# Side-chain swaps in a nanobody against a Streptomyces LexA-domain protein

The target is a LexA repressor DNA-binding domain-containing protein from Streptomyces.

Target sequence: MHRVEHLTDIQERILRCIRQAIVDHGEAPTVREIGDAVGMSSRSSVHYQLVELEAKHAIVREPGRSRGIRLA

Starting nanobody, numbered sequentially along the chain: QVQLQESGGGLVQAGGSLRLSCTTSGFTFSFSDLSWFRQAPGEEREFVGAIYVLAGTIDYADSVKGRFTISRDNAKNTFYLQMNSLKTEDTAVYYCAKRRFNGLSRRASEYAYWGQGTQVTVSS

Backbone model:
């Protein structure tokens, strides 16, 4: 049985942003759109959280695609 | 498809109160940012307030802060604007609006979806 890693509060909100965009529009948000949605103005801060979410197996990222985030 | 429909407008005396409703469909209401705008005759659309769900904040224009309150009912997919202490300068058509993706903005040009509007008229 795979254990679900605990997400921080900001990571939970980012994951909700990604899920909602995919459910509602069939496409992932960009890094900028994620930052706008969760109130993080720094793109590098958003990127750090996405790296952490991928390491926790919550998302998969497609290199070279601005909308390349998928849910794991 | 995203649909927004405002209701609850009307004629009210200055100092009075009115509650506007925006019924919605076609998106995940409980996680979506929504905004109120208004437009007086001859003016551009003006930001009134918004709920910014994933950031956890509600934003109000200075002109309405303390008099207007935003709320919502997830069971009814309905977004509200409670307007108290109304002034004649609050007279306008009020719009519910949504961006394509979440993200608070006070700029009407960044909003993709709009309701038809509901007229609020405040008499002196």
């Amino acid at each position: 049985m795979h254990r679900v890693e605990h997400l921080t509060d900001i990571q939970e909100r980012i994951l909700r942003c990604i899920r909602q965009a995919i459910v509602d529009h069939g496409e992932a948000p960009t890094v900028r759109e994620i930052g706008d949605a969760v109130g993080m103005s720094s793109r590098s801060s958003v990127h750090y959280q996405l790296v952490e979410l991928e390491a926790k197996h919550a998302i998969v990222r497609e290199p070279g695609r601005s909308r390349g985030i998928r849910l794991a | 498809q995203v649909q927004l429909q405002e209701s609850g407008g009307g004629l009210v005396q200055a100092g009075g109160s009115l509650r506007l409703s925006c019924t919605t469909s076609g998106f995940t209401f409980s996680f979506s940012d929504l905004s109120w705008f208004r437009q007086a005759p001859g003016e551009e659309r003006e930001f009134v307030g918004a709920i910014y769900v994933l950031a956890g904040t509600i934003d109000y224009a200075d002109s309405v802060k303390g008099r207007f309150t935003i709320s919502r009912d997830n069971a009814k997919n309905t977004f509200y604007l409670q307007m108290n202490s109304l002034k004649t300068e609050d007279t306008a058509v009020y719009y519910c609006a949504k961006r394509r993706f979440n993200g608070l903005s006070r700029r009407a040009s960044e909003y993709a979806y709009w309701g038809q509007g509901t007229q609020v008229t405040v008499s002196s």

Every structure here is computed, and every statement about binding is inferred from those models rather than measured.

## Round 1: Y52N

Problem: Does Y52N make this nanobody a weaker binder of the target?

Solution: Yes, it is predicted to be weaker, so the starting design remains the incumbent, the best design so far. Tyr52 in the binder's CDR2 has no steady target contact. Asparagine adds a hydrogen bond to the backbone of target Asp36, but binder Ala55 loses its backbone hydrogen bond to target Ala37, and binder Arg99 comes near the similarly charged target Arg32. These side effects may outweigh the new bond.

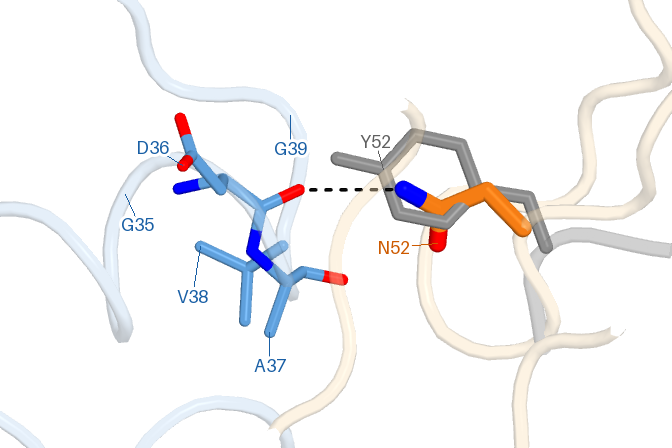
Y52N near target Asp36 and Ala37, with the old side chain in gray, the new one in orange and target residues in blue. In every panel, a dashed line is a polar contact in that particular model; only those that persist from model to model count as bonds in the text.

## Round 2: G103A

Problem: What happens to binding in the G103A variant?

Solution: Predicted binding goes down, and the swap is dropped. Gly103 in the binder's CDR3 only grazes target Asp36 and Ala37. With alanine, the model cannot place the binder reliably. The loop may need glycine's flexibility or small size, though the contacts do not settle this.

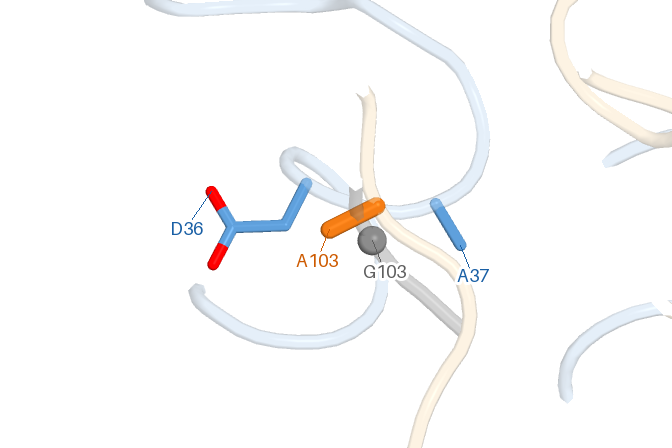
G103A beside target Asp36 and Ala37.

## Round 3: S32Q/R100L

Problem: Does S32Q/R100L strengthen or weaken the complex with the target?

Solution: It greatly weakens the modelled complex, and neither swap is kept. In the incumbent, Ser32 of CDR1 hydrogen-bonds to target Gln20. Arg100 of CDR3 rests against target His25, bonds to it through the backbone and forms a salt bridge with target Glu27. The variant has no dependable binding geometry. Disturbing these polar contacts is a plausible cause, but the blame cannot be divided between the swaps.

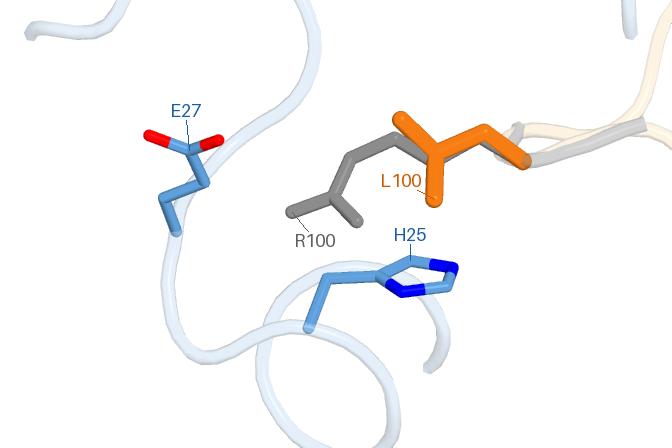
R100L with target His25 and Glu27.

## Round 4: T28R

Problem: Would the T28R variant bind the target more weakly than the incumbent, or more strongly?

Solution: More weakly, by prediction, so threonine stays. Thr28 in the binder's CDR1 hydrogen-bonds to target Asp24 through both backbone and side chain. Arginine replaces this with a salt bridge, and binder Ser32 loses its bond to target Gln20. Binder Arg99 gains a salt bridge to target Asp36 but also approaches the positive target Arg32. Close hydrogen bonding seems to suit this spot better than a long, flexible cation.

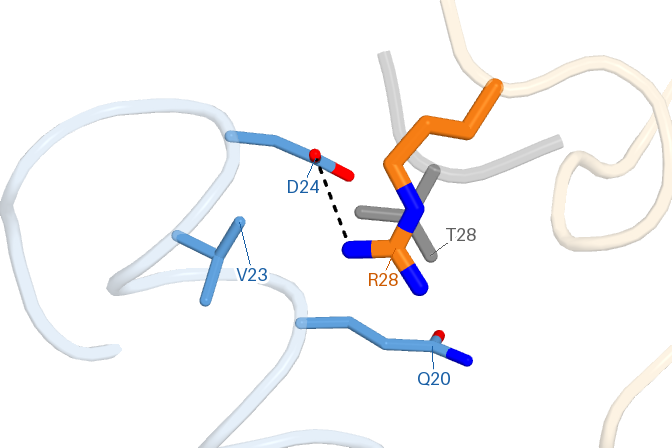
T28R with target Gln20, Val23 and Asp24.

## Round 5: F101G

Problem: Is the F101G variant a stronger binder?

Solution: No, it is predicted to be a far weaker binder and is set aside. Phe101 in the binder's CDR3 nestles among target Ala21, His25, Glu27, Glu33 and Arg67. Glycine has no side chain to fill that space, and no trustworthy pose emerges, suggesting that this position anchors the interface.

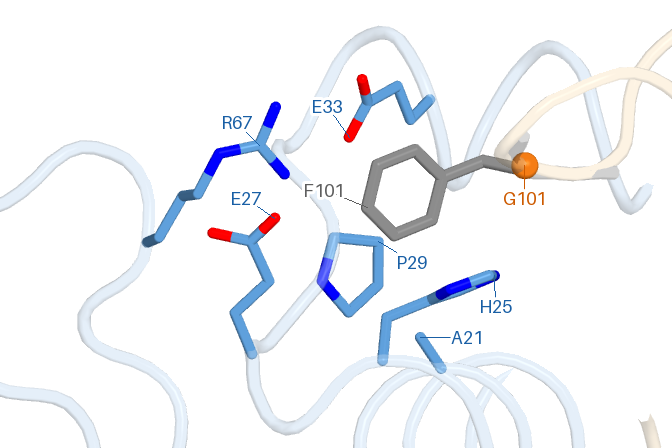
F101G laid onto the earlier design's pose, among target Ala21, His25, Glu27, Glu33 and Arg67.

## Round 6: R100Y

Problem: Is R100Y predicted to strengthen or weaken binding to the target?

Solution: It is predicted to strengthen binding greatly, and the variant becomes the incumbent. Binder Tyr100 keeps arginine's backbone hydrogen bond and packing with target His25. In place of the salt bridge to target Glu27, it lies against that residue and hydrogen-bonds to it. A rigid aromatic ring probably fits this surface better than a flexible charged chain.

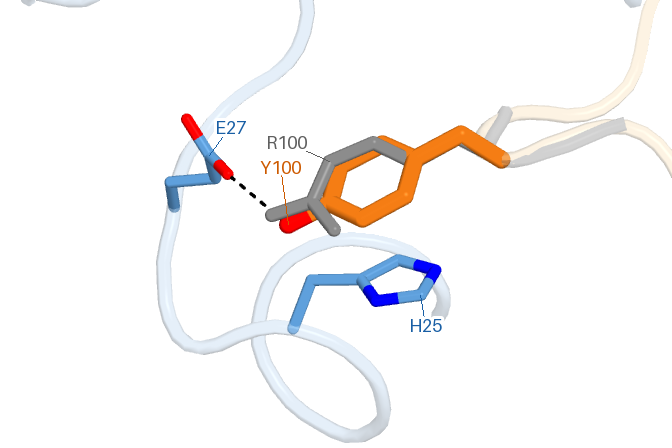
R100Y beside target His25 and Glu27.

## Round 7: F31L

Problem: Does F31L make this nanobody a weaker binder of the target?

Solution: No, a stronger one in the prediction, so Leu31 joins Tyr100 in the incumbent. Phe31 in the binder's CDR1 leans on target Arg16, whereas leucine touches both Arg16 and Gln20. These residues lie about a helical turn apart, and the smaller, branched side chain may settle between them more easily than a flat ring.

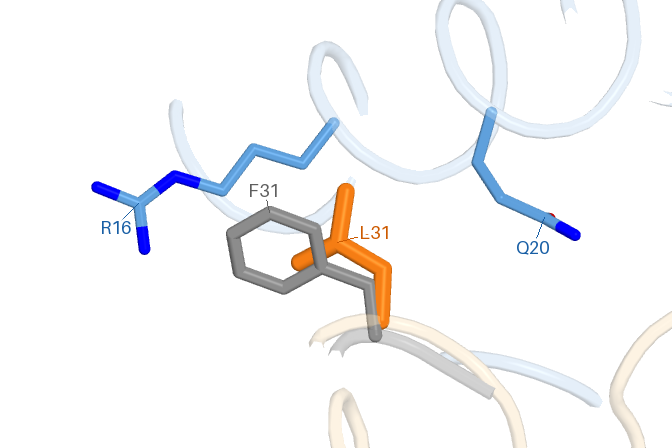
F31L with target Arg16 and Gln20.

## Round 8: L54K

Problem: What happens to binding in the L54K variant?

Solution: It is expected to fall sharply, and leucine is retained. In the starting design, Leu54 of CDR2 sits against target Arg16 and Cys17, with a backbone hydrogen bond to target Arg13. With lysine, the binder's placement becomes uncertain. A positive charge is probably unwelcome where a nonpolar side chain packs close to arginines.

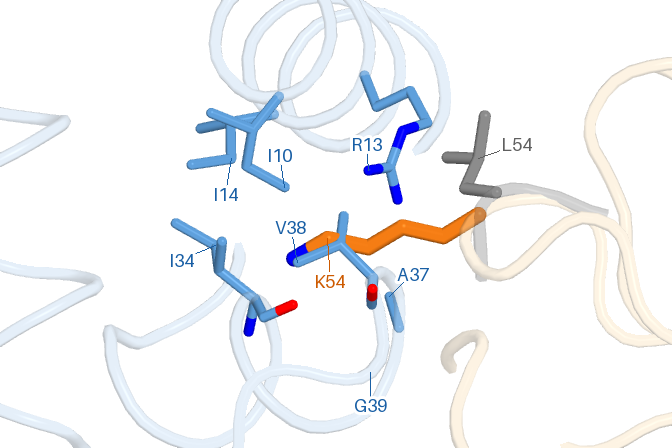
L54K laid onto the earlier design's pose, near target Arg13, Ile14, Ile34 and Val38.

## Round 9: F101Q

Problem: Does F101Q strengthen or weaken the complex with the target?

Solution: It weakens the computed complex severely, so the incumbent stands. Of the target residues that surround phenylalanine, binder Gln101 packs against only Glu33. Binder Tyr100 also loses its hydrogen bond to target Glu27 while gaining one to target His25. A neutral amide apparently offers too little to replace the ring's broad packing.

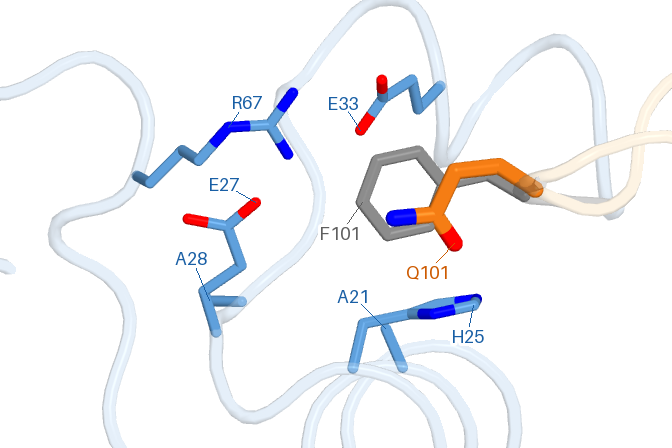
F101Q among target Ala21, His25, Glu27, Glu33 and Arg67.

## Round 10: A55L

Problem: Would the A55L variant bind the target more weakly than the incumbent, or more strongly?

Solution: More weakly, the model suggests, and alanine stays. Ala55 in the binder's CDR2 touches target Val38 and makes a backbone-to-backbone hydrogen bond with target Ala37. Leucine keeps the Val38 contact but loses the bond, although binder Leu54 now meets target Ala37. The extra bulk may keep the loop from seating well at the end of the target helix.

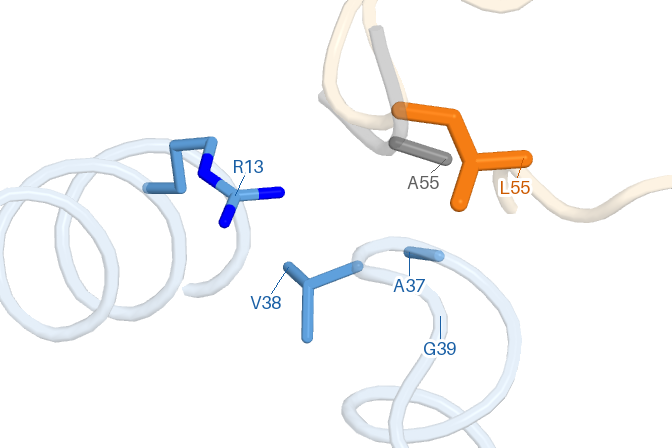
A55L with target Arg13, Ala37, Val38 and Gly39.

## Round 11: Y100T

Problem: Is the Y100T variant a stronger binder?

Solution: No, its predicted binding is weaker, and it is not carried forward. Binder Thr100 preserves the backbone hydrogen bond and packing with target His25 but lacks tyrosine's bond to target Glu27. Binder Phe101 also trades its contact with target Glu27 for one with target Pro29. Threonine has a hydroxyl group, but seems too short to cover the same surface.

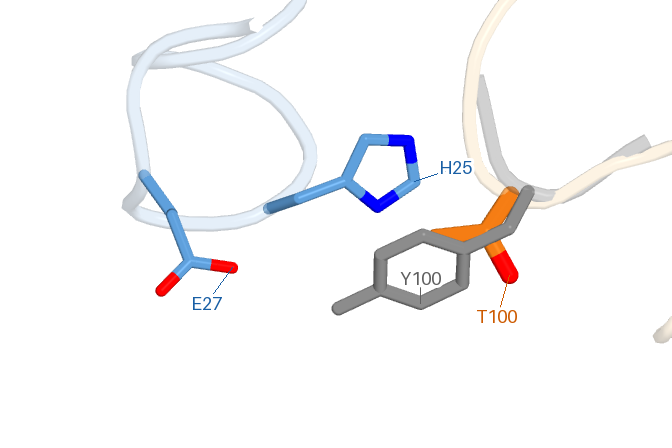
Y100T beside target His25 and Glu27.

## Round 12: Y100L

Problem: Is Y100L predicted to strengthen or weaken binding to the target?

Solution: It is predicted to weaken binding, so tyrosine remains. Binder Leu100 keeps only the backbone hydrogen bond to target His25, giving up the packing there and the bond to target Glu27. Binder Phe101 again loses touch with Glu27. Hydrophobic bulk alone appears to be a poor substitute for tyrosine's flat, polar-tipped ring.

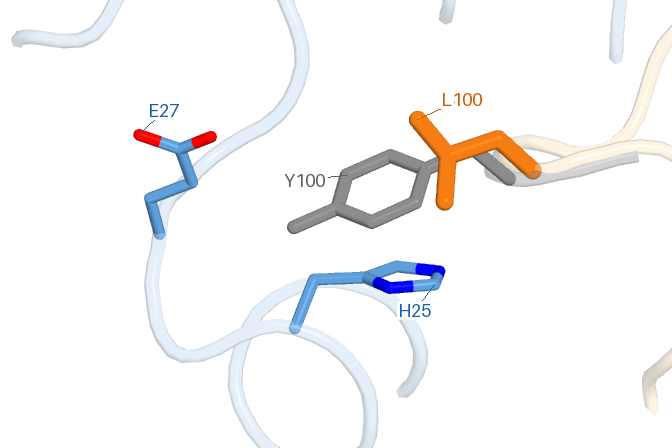
Y100L with target His25 and Glu27.

## Round 13: F101R/L104R

Problem: Does F101R/L104R make this nanobody a weaker binder of the target?

Solution: No, it is predicted to be a stronger one, and both CDR3 swaps enter the incumbent. Binder Arg101 lies against target His25 and Glu33 and forms salt bridges with target Glu27 and Glu33. It gives up the ring's contact with target Ala21 and sits near the positive target Arg67. Binder residue 104 only skims target Asp36, whether leucine or arginine.

Elsewhere, binder Leu54 gains contact with target Val38, and binder Tyr100 loses its hydrogen bond to target Glu27. The salt bridges plausibly outweigh the costs, but this round alone cannot credit either swap.

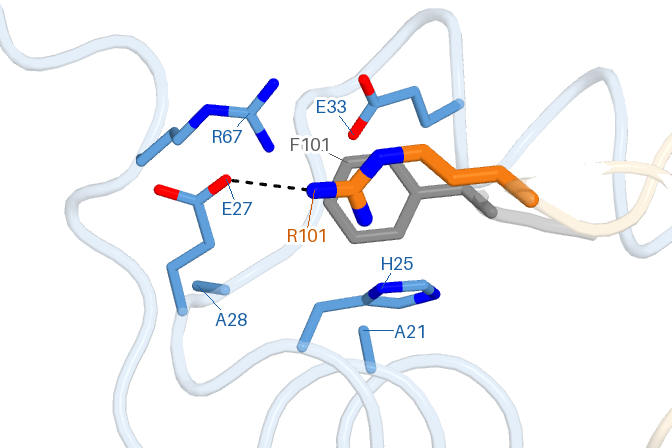
F101R among target His25, Glu27, Glu33 and Arg67.

## Round 14: A55F

Problem: What happens to binding in the A55F variant?

Solution: Computed binding goes down, and alanine is kept. Binder Phe55 retains the backbone bond to target Ala37 and the contact with target Val38, adding packing against target Gly39 and a backbone hydrogen bond to target Arg13. These contacts do not explain the decline. Together with A55L, the result suggests that a small residue suits this position.

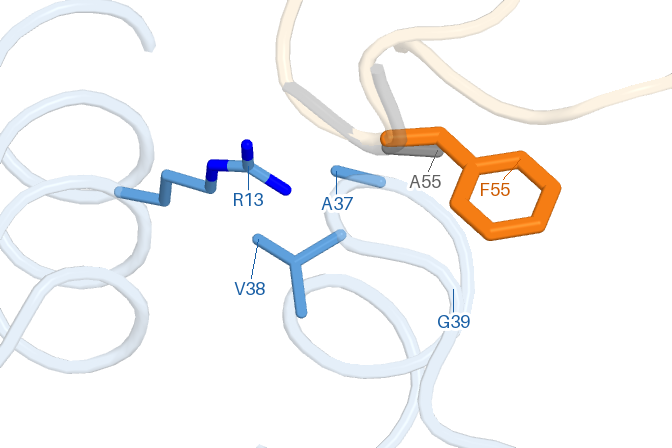
A55F with target Arg13, Ala37, Val38 and Gly39.

## Round 15: R101G

Problem: Does R101G strengthen or weaken the complex with the target?

Solution: It weakens the predicted complex by a wide margin and is discarded. Binder Gly101 scarcely reaches target His25, and the salt bridges to target Glu27 and Glu33 vanish. Binder Ser32, Asn102 and the backbone of Leu31 gain hydrogen bonds to target Gln20, but these apparently cannot make up for the emptied site.

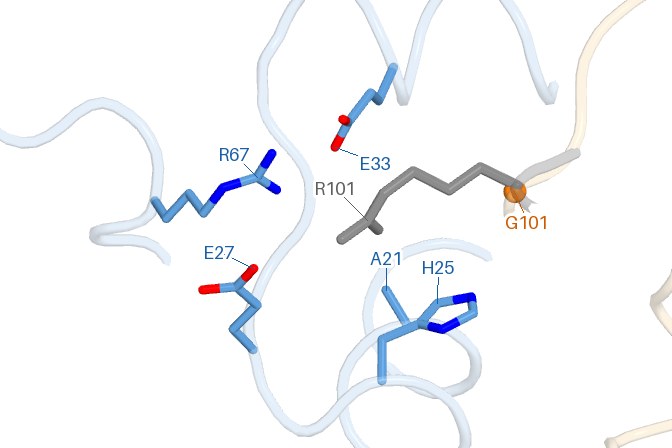
R101G among target Ala21, His25, Glu27, Glu33 and Arg67.

## Round 16: R101F

Problem: Would the R101F variant bind the target more weakly than the incumbent, or more strongly?

Solution: Weaker binding is expected, so arginine stays. Binder Phe101 recovers its packing among target Ala21, His25, Glu27, Glu33 and Arg67, and binder Tyr100 regains its bond to Glu27, but the salt bridges are gone. Because binder Arg104 is still present, this comparison isolates position 101. Arginine is favored over phenylalanine here, probably because it combines packing with charge pairing.

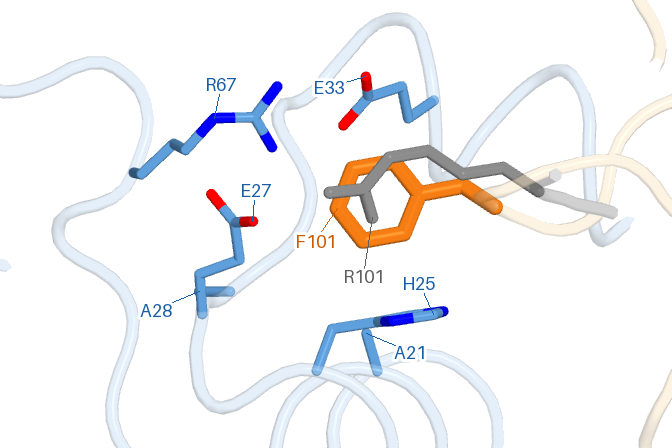
R101F with target Ala21, His25, Glu27, Glu33 and Arg67.

## Round 17: F27N/R101Y

Problem: Is the F27N/R101Y variant a stronger binder?

Solution: No, it is modelled as a much weaker binder, and neither swap is adopted. Phe27 in the binder's CDR1 only brushes target Asp24, while Asn27 rests on target Val23. Binder Thr28 loses its backbone bond to Asp24, gaining a hydrogen bond to target Gln20 and packing against Gln20 and Val23.

Binder Tyr101 touches target Ala21, His25, Glu33 and Arg67 and hydrogen-bonds to target Glu27 and Arg67, but forms no salt bridges. The lost charge, the rearranged CDR1 contacts or both could be responsible.

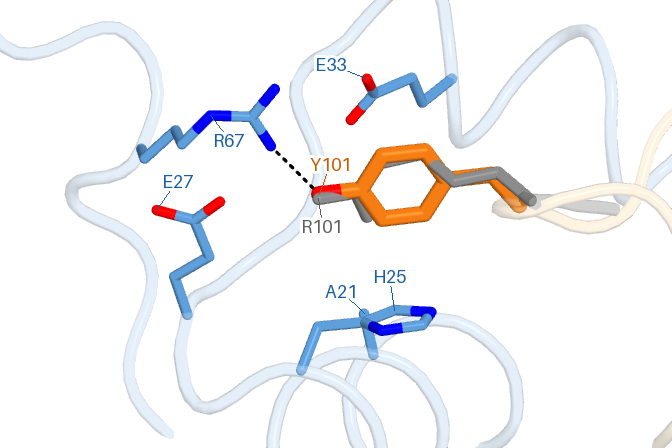
R101Y among target Ala21, His25, Glu27, Glu33 and Arg67.

## What this target wants from a binder

The best design overall carries F31L/R100Y/F101R/L104R. Its interface is modelled with confidence, and it is predicted to bind far better than the starting nanobody.

Final sequence: QVQLQESGGGLVQAGGSLRLSCTTSGFTFSLSDLSWFRQAPGEEREFVGAIYVLAGTIDYADSVKGRFTISRDNAKNTFYLQMNSLKTEDTAVYYCAKRYRNGRSRRASEYAYWGQGTQVTVSS

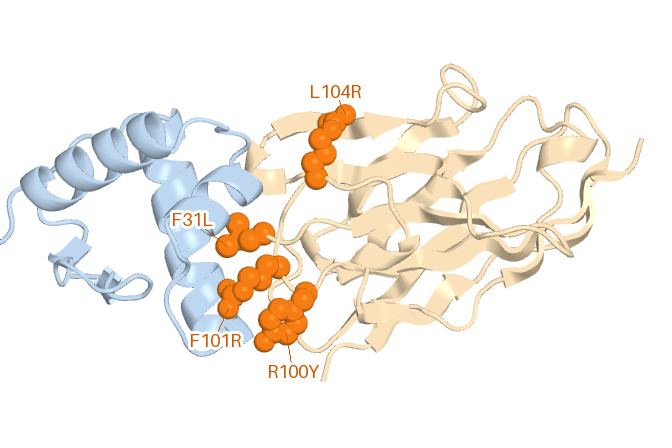
The whole final complex, with the target in pale blue, the binder in pale orange and the side chains that differ from the start as orange spheres.

The predictions favor a CDR3 anchored around target His25, Glu27 and Glu33. Binder position 101 does best with arginine, which both packs and pairs with the glutamates. Phenylalanine is a lesser option, and glycine or glutamine costs a great deal. At binder position 100, tyrosine against target His25 is preferred to arginine, threonine or leucine, even though its bond to Glu27 is absent from the final model. Binder position 103 favors glycine over alanine, while the contribution of Arg104 is never tested directly.

In the binder's CDR1, the models favor threonine at 28 for hydrogen bonding to target Asp24, and leucine at 31 against target Arg16 and Gln20. In CDR2, they favor nonpolar leucine at 54 against target Arg16, Cys17 and Val38, a small alanine at 55 bonded to the backbone of target Ala37, and tyrosine over asparagine at 52.

The predictions argue against adding bulk at binder position 55, emptying position 101, or placing a positive charge at 28 or 54. A new salt bridge or hydrogen bond does not by itself improve predicted binding, and it has to be weighed against the contacts it displaces.